# Mutating a minibinder against histone acetyltransferase HPA2

The target is histone acetyltransferase HPA2 from Acidobacteriaceae, possibly a single domain of it. The site comprises an N-terminal strand and a neighboring helix.

Target sequence: MASSVTVRAVSAIEDLEIARLLLREYAAYLNQSLGEEHICLSSYEQELVGLPGAYASPAGVILLAFQDDEPAGCVALKPLKPERAIEREESACEMKRLWVRPQFRRLSIGLVLAQALIRYAQSRGYTAMYLDTVPAAMRSANRMYQELGFVPVERYTTNPILGAHPMLPVEFFRLSL

Starting 64-residue binder: MSILDGIVLGPGDELTITEEDKGDYKILILRLRNRNSDEPPREVGKIIFDENDKVVYKEILRPR

Co-folded model of the target and the binder:
């Protein structure tokens, strides 16, 4: 039995509504999984209303994945401010908001989304990609990041939307592009 | 090994990955089309995995 996954960049208004739907599910999942509210909903909702916002093309991008024409997941790219992480003049970006609906587990949709984002970042001339993650909620994602070549690094930012909560262990990763 | 080597999504591009499970191996066919074009999807890659999900064949058509 054949199945298919389609990946495309957000470009139309209906794509943005699909992205908002998926990202609200992402926030609900994180808050439920961690047993407390870790995402500041007012700041997060402002990000969603203002999409594409920091993820606007061409410096950024929002990618959507569909399985058999149903929305299945998303991921986003934004530039990282130069003064944030480096004195070494690297051109850095961030992978943000990687989310795959639980019912769509075929073809490793998370891996496809991450790889498509990495290729996009390379085509834009970025030389480094950063991400932050919560290991308690994202163990399988950590293995994927290592297989993609991400390595652990020291904190490069405080992320108030993910609730850069002092008690929650957040890990930071970097990929040389 | 990246399954998307040489594939970059530009404006209007749609990448479709079709999986065929043959029991002892799986075949992924990667096709690219542009939503703003009437051209049919173009095969841009083929990847075959063995029963342990290891890549045993990979063909990626040269990107630009």
């Amino acid at each position: 039995m054949a199945s298919s996954v389609t990946v495309r960049a957000v470009s139309a208004i209906e794509d943005l509504e699909i992205a908002r739907l998926l990202l609200r599910e992402y926030a609900a999942y994180l808050n439920q999984s961690l047993g407390e509210e870790h995402i500041c909903l007012s700041s997060y909702e402002q990000e969603l209303v203002g999409l594409p916002g920091a993820y606007a093309s061409p410096a950024g991008v929002i990618l959507l994945a569909f399985q058999d024409d149903e929305p299945a997941g998303c991921v986003a790219l934004k530039p990282l401010k130069p003064e944030r992480a480096i004195e070494r003049e690297e051109s850095a970006c961030e992978m943000k908001r990687l989310w795959v609906r639980p019912q769509f587990r075929r073809l490793s949709i998370g891996l496809v989304l991450a790889q498509a984002l990495i290729r996009y970042a390379q085509s834009r001339g970025y030389t480094a990609m950063y991400l932050d993650t919560v290991p308690a909620a994202m163990r399988s994602a950590n293995r994927m990041y290592q297989e993609l070549g991400f390595v652990p690094v020291e904190r490069y930012t405080t992320n108030p939307i993910l609730g850069a909560h002092p008690m929650l262990p957040v890990e930071f990763f970097r990929l040389s592009l | 090994m990246s399954i998307l080597d040489g594939i970059v999504l530009g404006p209007g591009d749609e990448l479709t990955i079709t999986e065929e499970d043959k029991g002892d191996y799986k075949i992924l066919i990667l096709r690219l089309r542009n939503r703003n074009s009437d051209e049919p999807p173009r095969e841009v890659g083929k990847i075959i995995f063995d029963e342990n999900d290891k890549v045993v064949y990979k063909e990626i058509l040269r990107p630009r």

All structures and binding effects here are model predictions, not experimental findings.

Initially, the binder's first strand paired with target Ser3, Val5 and Val7, while its N-terminal loop lay against target Gln115, Ala116, Arg119 and Ser123. Each variant added binder mutations to the current lead, the best design so far.

## Val8 to Ser and Asp13 to Arg

According to the prediction, these mutations made the binder worse at holding the target. Loop residue Val8 had packed against target Arg119 and Ser123, which the smaller, polar serine only grazed. Arg13 also brought positive charge near target Arg8, so either change could have hurt.

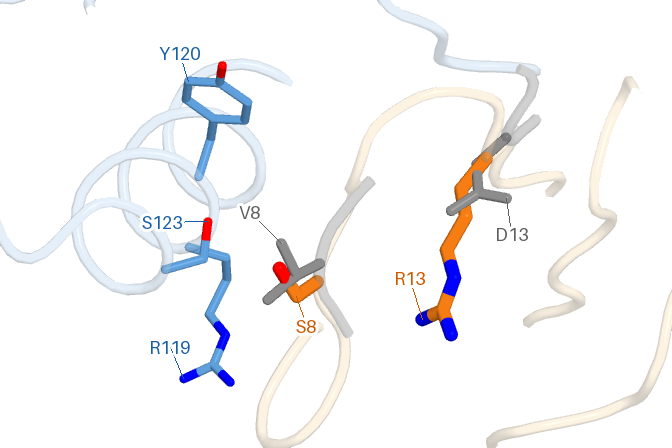
Val8 to Ser and Asp13 to Arg with target Arg119, Tyr120 and Ser123; close-ups show old side chains gray, new ones orange and target residues blue. In every panel, a dashed line is a polar contact in that particular model; some don't hold up in repeat predictions, and the text doesn't count them.

## Val8 to Thr and Thr16 to Asn

The modelled interface was plausibly as stable as before. Thr8 made only light contact with the target helix. On the binder's first strand, Asn16 kept the hydrogen bond to target Thr6 and added one to Ser4, perhaps compensating. The lead was unchanged.

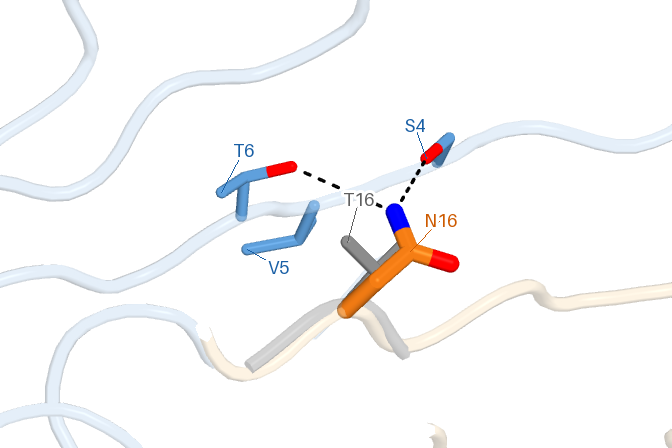
Thr16 to Asn with target Ser4, Val5 and Thr6.

## Ile7 to Tyr and Glu14 to Lys

The predicted binding verdict was strongly unfavorable, with no reliable placement of the binder. Ile7 had only brushed target Arg119, but Glu14 had packed on target Thr6 and formed a salt bridge with Arg8. Charge reversal may have created repulsion, although the bulky tyrosine could also be responsible.

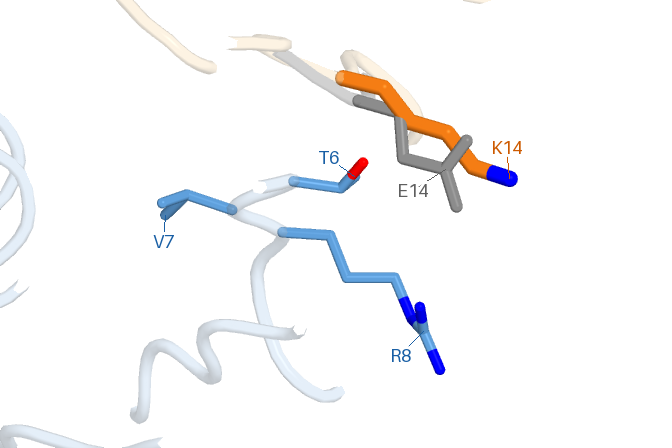
Glu14 to Lys with target Thr6, Val7 and Arg8.

## Ser2 to Asn and Asp13 to Glu

This variant was expected to equal the current lead in binding and was not adopted. Asn2 packed more closely than serine against target Gln115, but binder Ile3 lost its backbone hydrogen bond there. Glu13 remained acidic and peripheral.

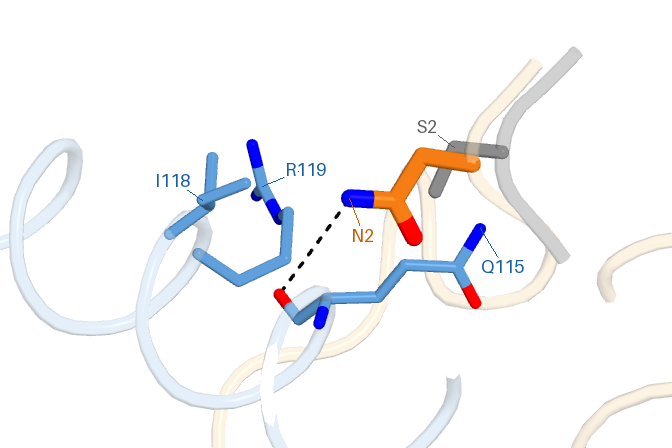
Ser2 to Asn with target Gln115, Ile118 and Arg119.

## Leu4 to His and Ile17 to Val

Together, these mutations severely compromised predicted affinity, leaving no dependable pose. Leu4 had rested on target Gln115 and Ala116, while Ile17 paired with target Val5 and packed on Val112. A polar ring and a shorter side chain may have weakened both packing contacts.

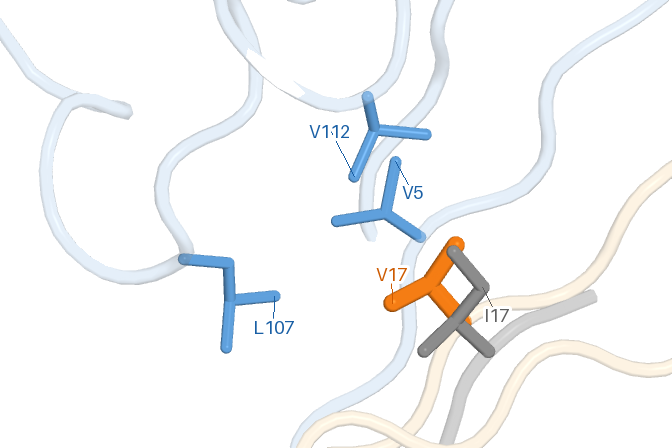
Ile17 to Val with target Val5, Leu107 and Val112.

## Ile3 to Arg and Arg35 to Gly

The prediction made this variant much worse at holding the target, and its position was uncertain. Ile3 had hydrogen-bonded through its backbone to target Gln115. Loop residue Arg35 had packed on target Arg8, despite their like charges, and formed a salt bridge with target Asp15. Glycine can do neither, though Arg3 may share the blame.

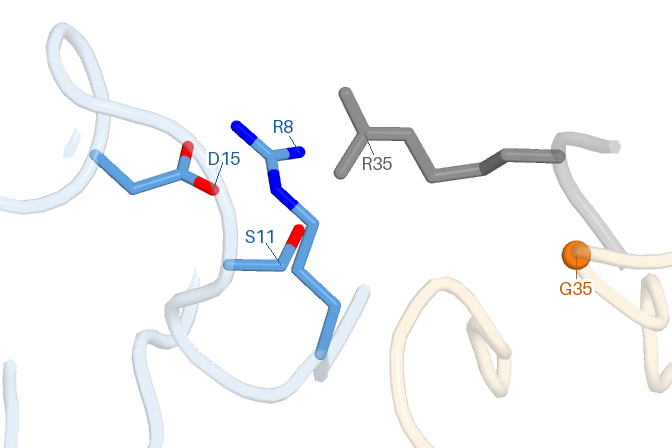
Arg35 to Gly, laid onto the earlier pose, with target Arg8, Ser11 and Asp15.

## Pro11 to Leu and Glu19 to Arg

The modelled interface was plausibly more stable, and this variant became the current lead. Pro11 had made no lasting contact, whereas leucine reached from the loop to target Ser57, Pro58 and Tyr120. Arg19 kept the backbone bond to target Ser3 but lost the packing on Leu107.

Binder Ile7 and Thr18 gained hydrogen bonds to target Arg119 and Ser4, respectively, while binder Val8 lost its packing. Leucine's new nonpolar contacts are an appealing explanation, but were not tested alone.

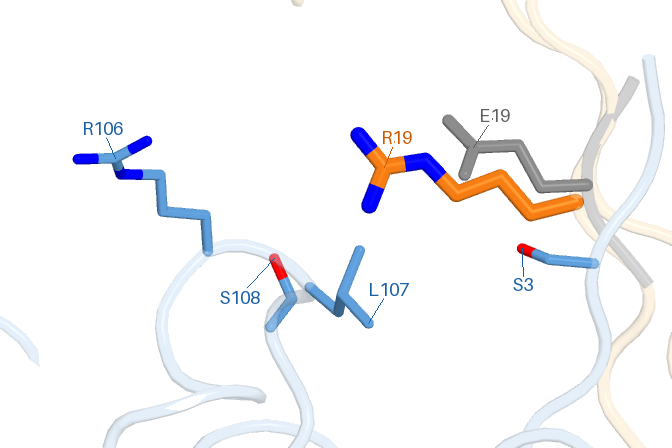
Glu19 to Arg with target Ser3, Arg106, Leu107 and Ser108.

## Arg19 to Leu and Glu20 to Leu

Here the predicted binding verdict was unfavorable. Leu19 preserved the strand's backbone bond to target Ser3, and Leu20 packed on target Ala2, which glutamate had only skimmed. These contacts do not explain the decline.

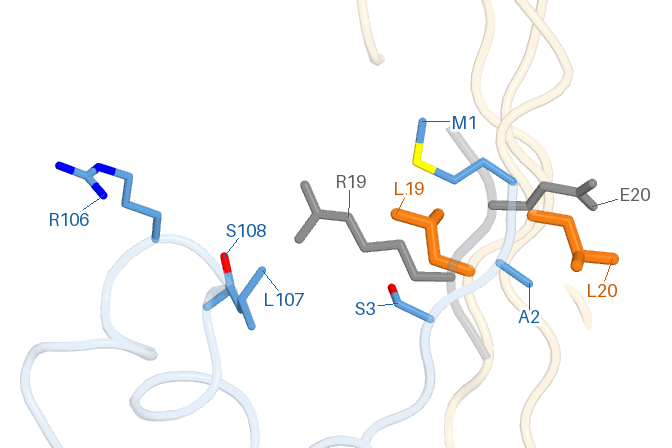
Arg19 to Leu and Glu20 to Leu with target Met1, Ala2, Ser3 and Arg106 to Ser108.

## Asp13 to Asn and Leu15 to Val

Given these mutations, the variant was expected to match the current lead, which stayed in place. Asn13 remained marginal, and Val15 kept the backbone bond to target Val7, consistent with valine's liking for strands. The binder's loop gained packing on target Leu63 and Ser123 but lost a contact with Ser57 and hydrogen bonds to the helix.

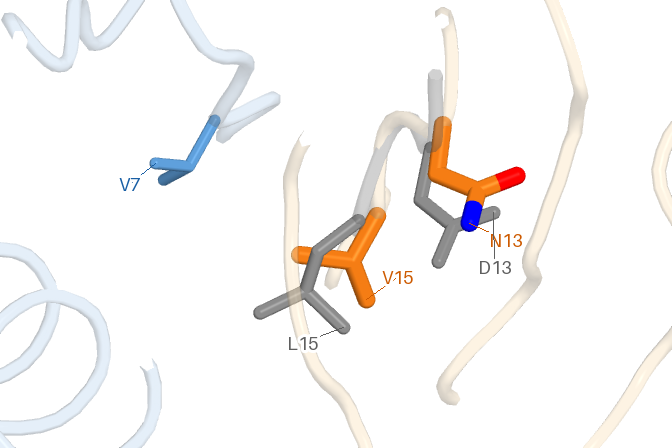
Leu15 to Val and Asp13 to Asn with target Val7.

## Asp13 to Glu and Lys46 to Ile

Predicted affinity was conserved, and neither mutation was kept. Glu13 touched the target strand as lightly as aspartate had, and position 46, on the binder's third strand, made no persistent contact with either side chain. Binder Thr18 lost its hydrogen bond to target Ser4 without evident cost.

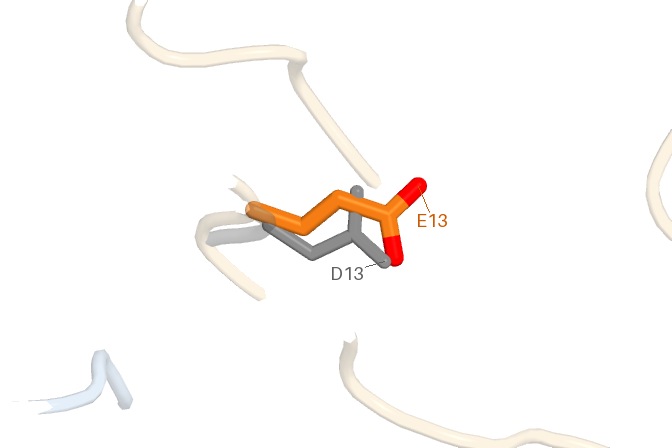
Asp13 to Glu, with no target residue close enough to draw.

## Ile7 to Tyr and Glu14 to Lys in the Leu11, Arg19 background

According to the prediction, this pair made the binder far worse at holding the target, again without a credible pose. In this lead, Ile7 had a backbone bond to target Arg119, and Glu14 packed on target Thr6 without a salt bridge. Losing that bridge therefore could not explain both results, though repulsion or tyrosine's bulk still could.

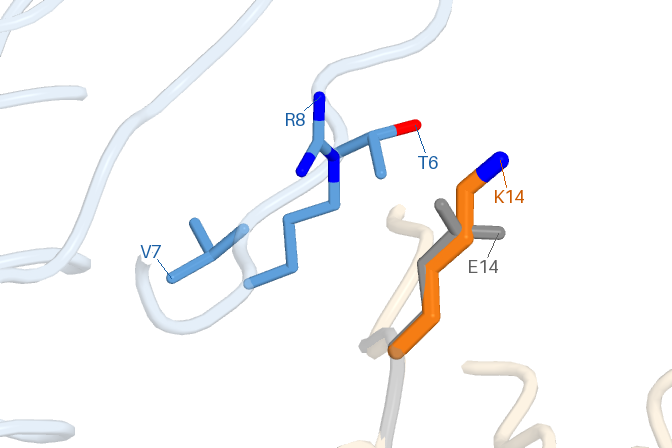
Glu14 to Lys with target Thr6, Val7 and Arg8.

## Gly6 to Tyr and Ile7 to Glu

The computed interface was plausibly more stable, making this the current lead. Tyr6 packed on target Arg119, which glycine had scarcely reached; aromatic rings often sit well against arginine. Glu7 lost the backbone bond to that arginine, though its charge may suit the neighborhood.

The pose also shifted, so the gain may be shared. Binder Val8 regained target Arg119 and Ser123, and binder Leu9 reached target Leu63, while binder Ile3 and Leu4 gave up their contacts around target Gln115.

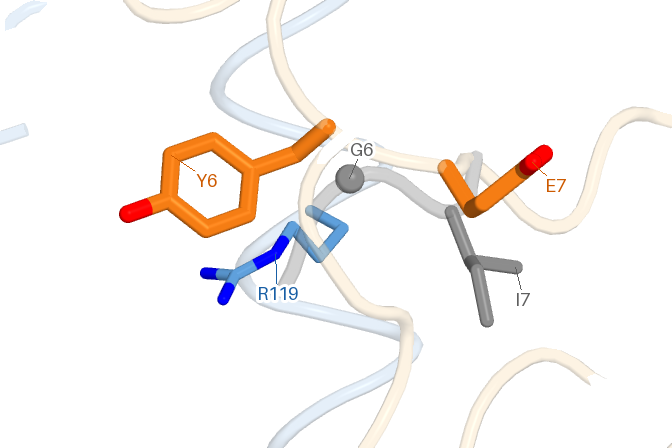
Gly6 to Tyr and Ile7 to Glu with target Arg119.

## Ile47 to Glu and Asp53 to Ala

The predicted binding verdict was sharply unfavorable. Ile47, on the third strand, had only grazed target Ser108, and neither Glu47 nor either residue at loop position 53 made steady contact. Yet binder Tyr6, Val8 and Leu9 lost packing as Ile3 settled on the target helix, suggesting an indirect effect through the binder's fold.

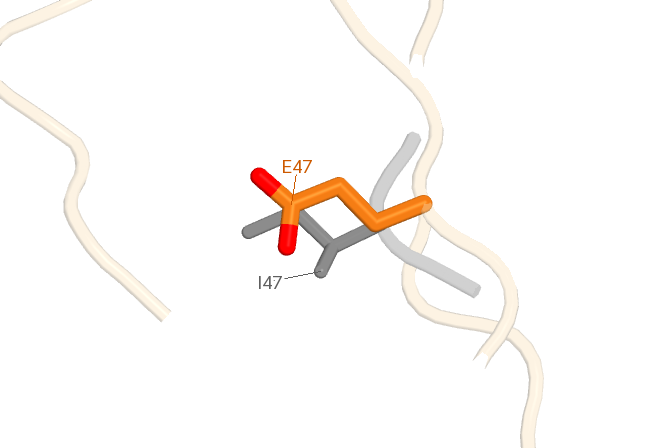
Ile47 to Glu, with the old binder laid onto the new pose and no target residue close enough to draw.

## Thr16 to Ala and Ile47 to Phe

This variant was expected to fall far short of the current lead in binding, and had no convincing pose. Alanine shortened a side chain that had packed on target Thr6, while phenylalanine may have crowded the space near target Ser108. Their effects could not be separated.

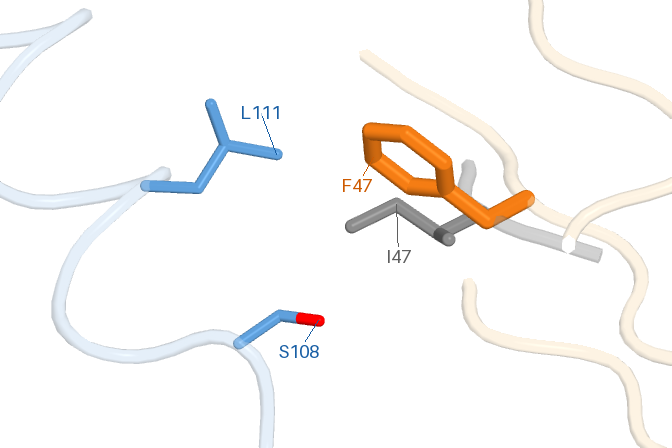
Ile47 to Phe, laid onto the earlier pose, with target Ser108 and Leu111.

## Tyr6 to Lys and Leu9 to Lys

These lysines greatly compromised predicted affinity, and no trustworthy pose emerged. Tyr6 had lain against target Arg119, and Leu9 against target Val7, Leu63 and Ala116. Positive charge probably suited neither the arginine nor that hydrophobic patch.

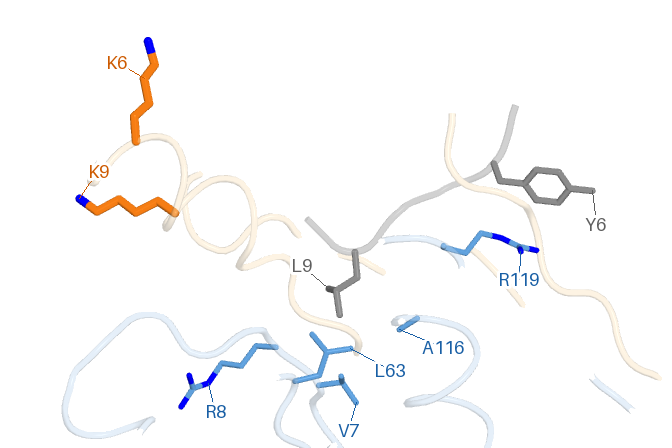
Leu9 to Lys and Tyr6 to Lys, laid onto the earlier pose, with target Val7, Arg8, Leu63, Ala116 and Arg119.

## What this target wants from a binder

The best design carried Gly6 to Tyr, Ile7 to Glu, Pro11 to Leu and Glu19 to Arg. It was predicted to bind far better than the start, with a confidently modelled interface.

Final sequence: MSILDYEVLGLGDELTITREDKGDYKILILRLRNRNSDEPPREVGKIIFDENDKVVYKEILRPR

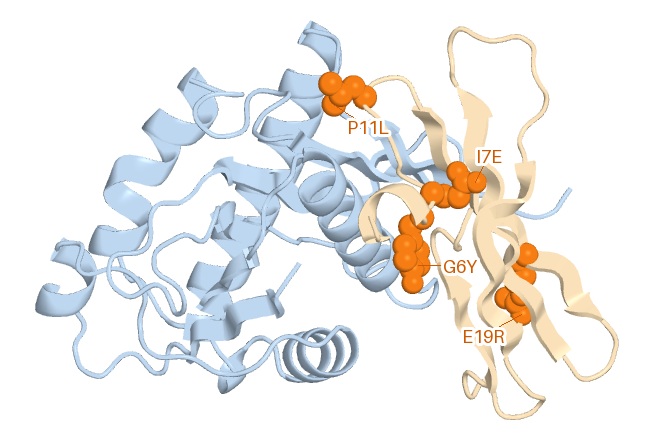
The final complex, with the target pale blue, the binder pale orange and side chains that differ from the start as orange spheres.

The predictions favor a binder strand paired with target Val5 and Val7, using leucine or valine at 15, threonine or asparagine at 16, and isoleucine at 17 against target Val112. They also favor a largely nonpolar binder loop: Tyr6 and Val8 on target Arg119, Leu9 on the Val7, Leu63 and Ala116 patch, and Leu11 on Ser57 and Tyr120. Binder Leu30, Ile60 and Leu61 added packing on the target helix, and Lys58 formed a salt bridge with target Glu147, though none was varied.

Because mutations came in pairs, the cautions are tentative. The predictions argue against adding positive charge near target Arg8 or Arg119, putting charge into the hydrophobic patch, removing binder Arg35, or replacing binder Ile47 with a charged or bulky residue.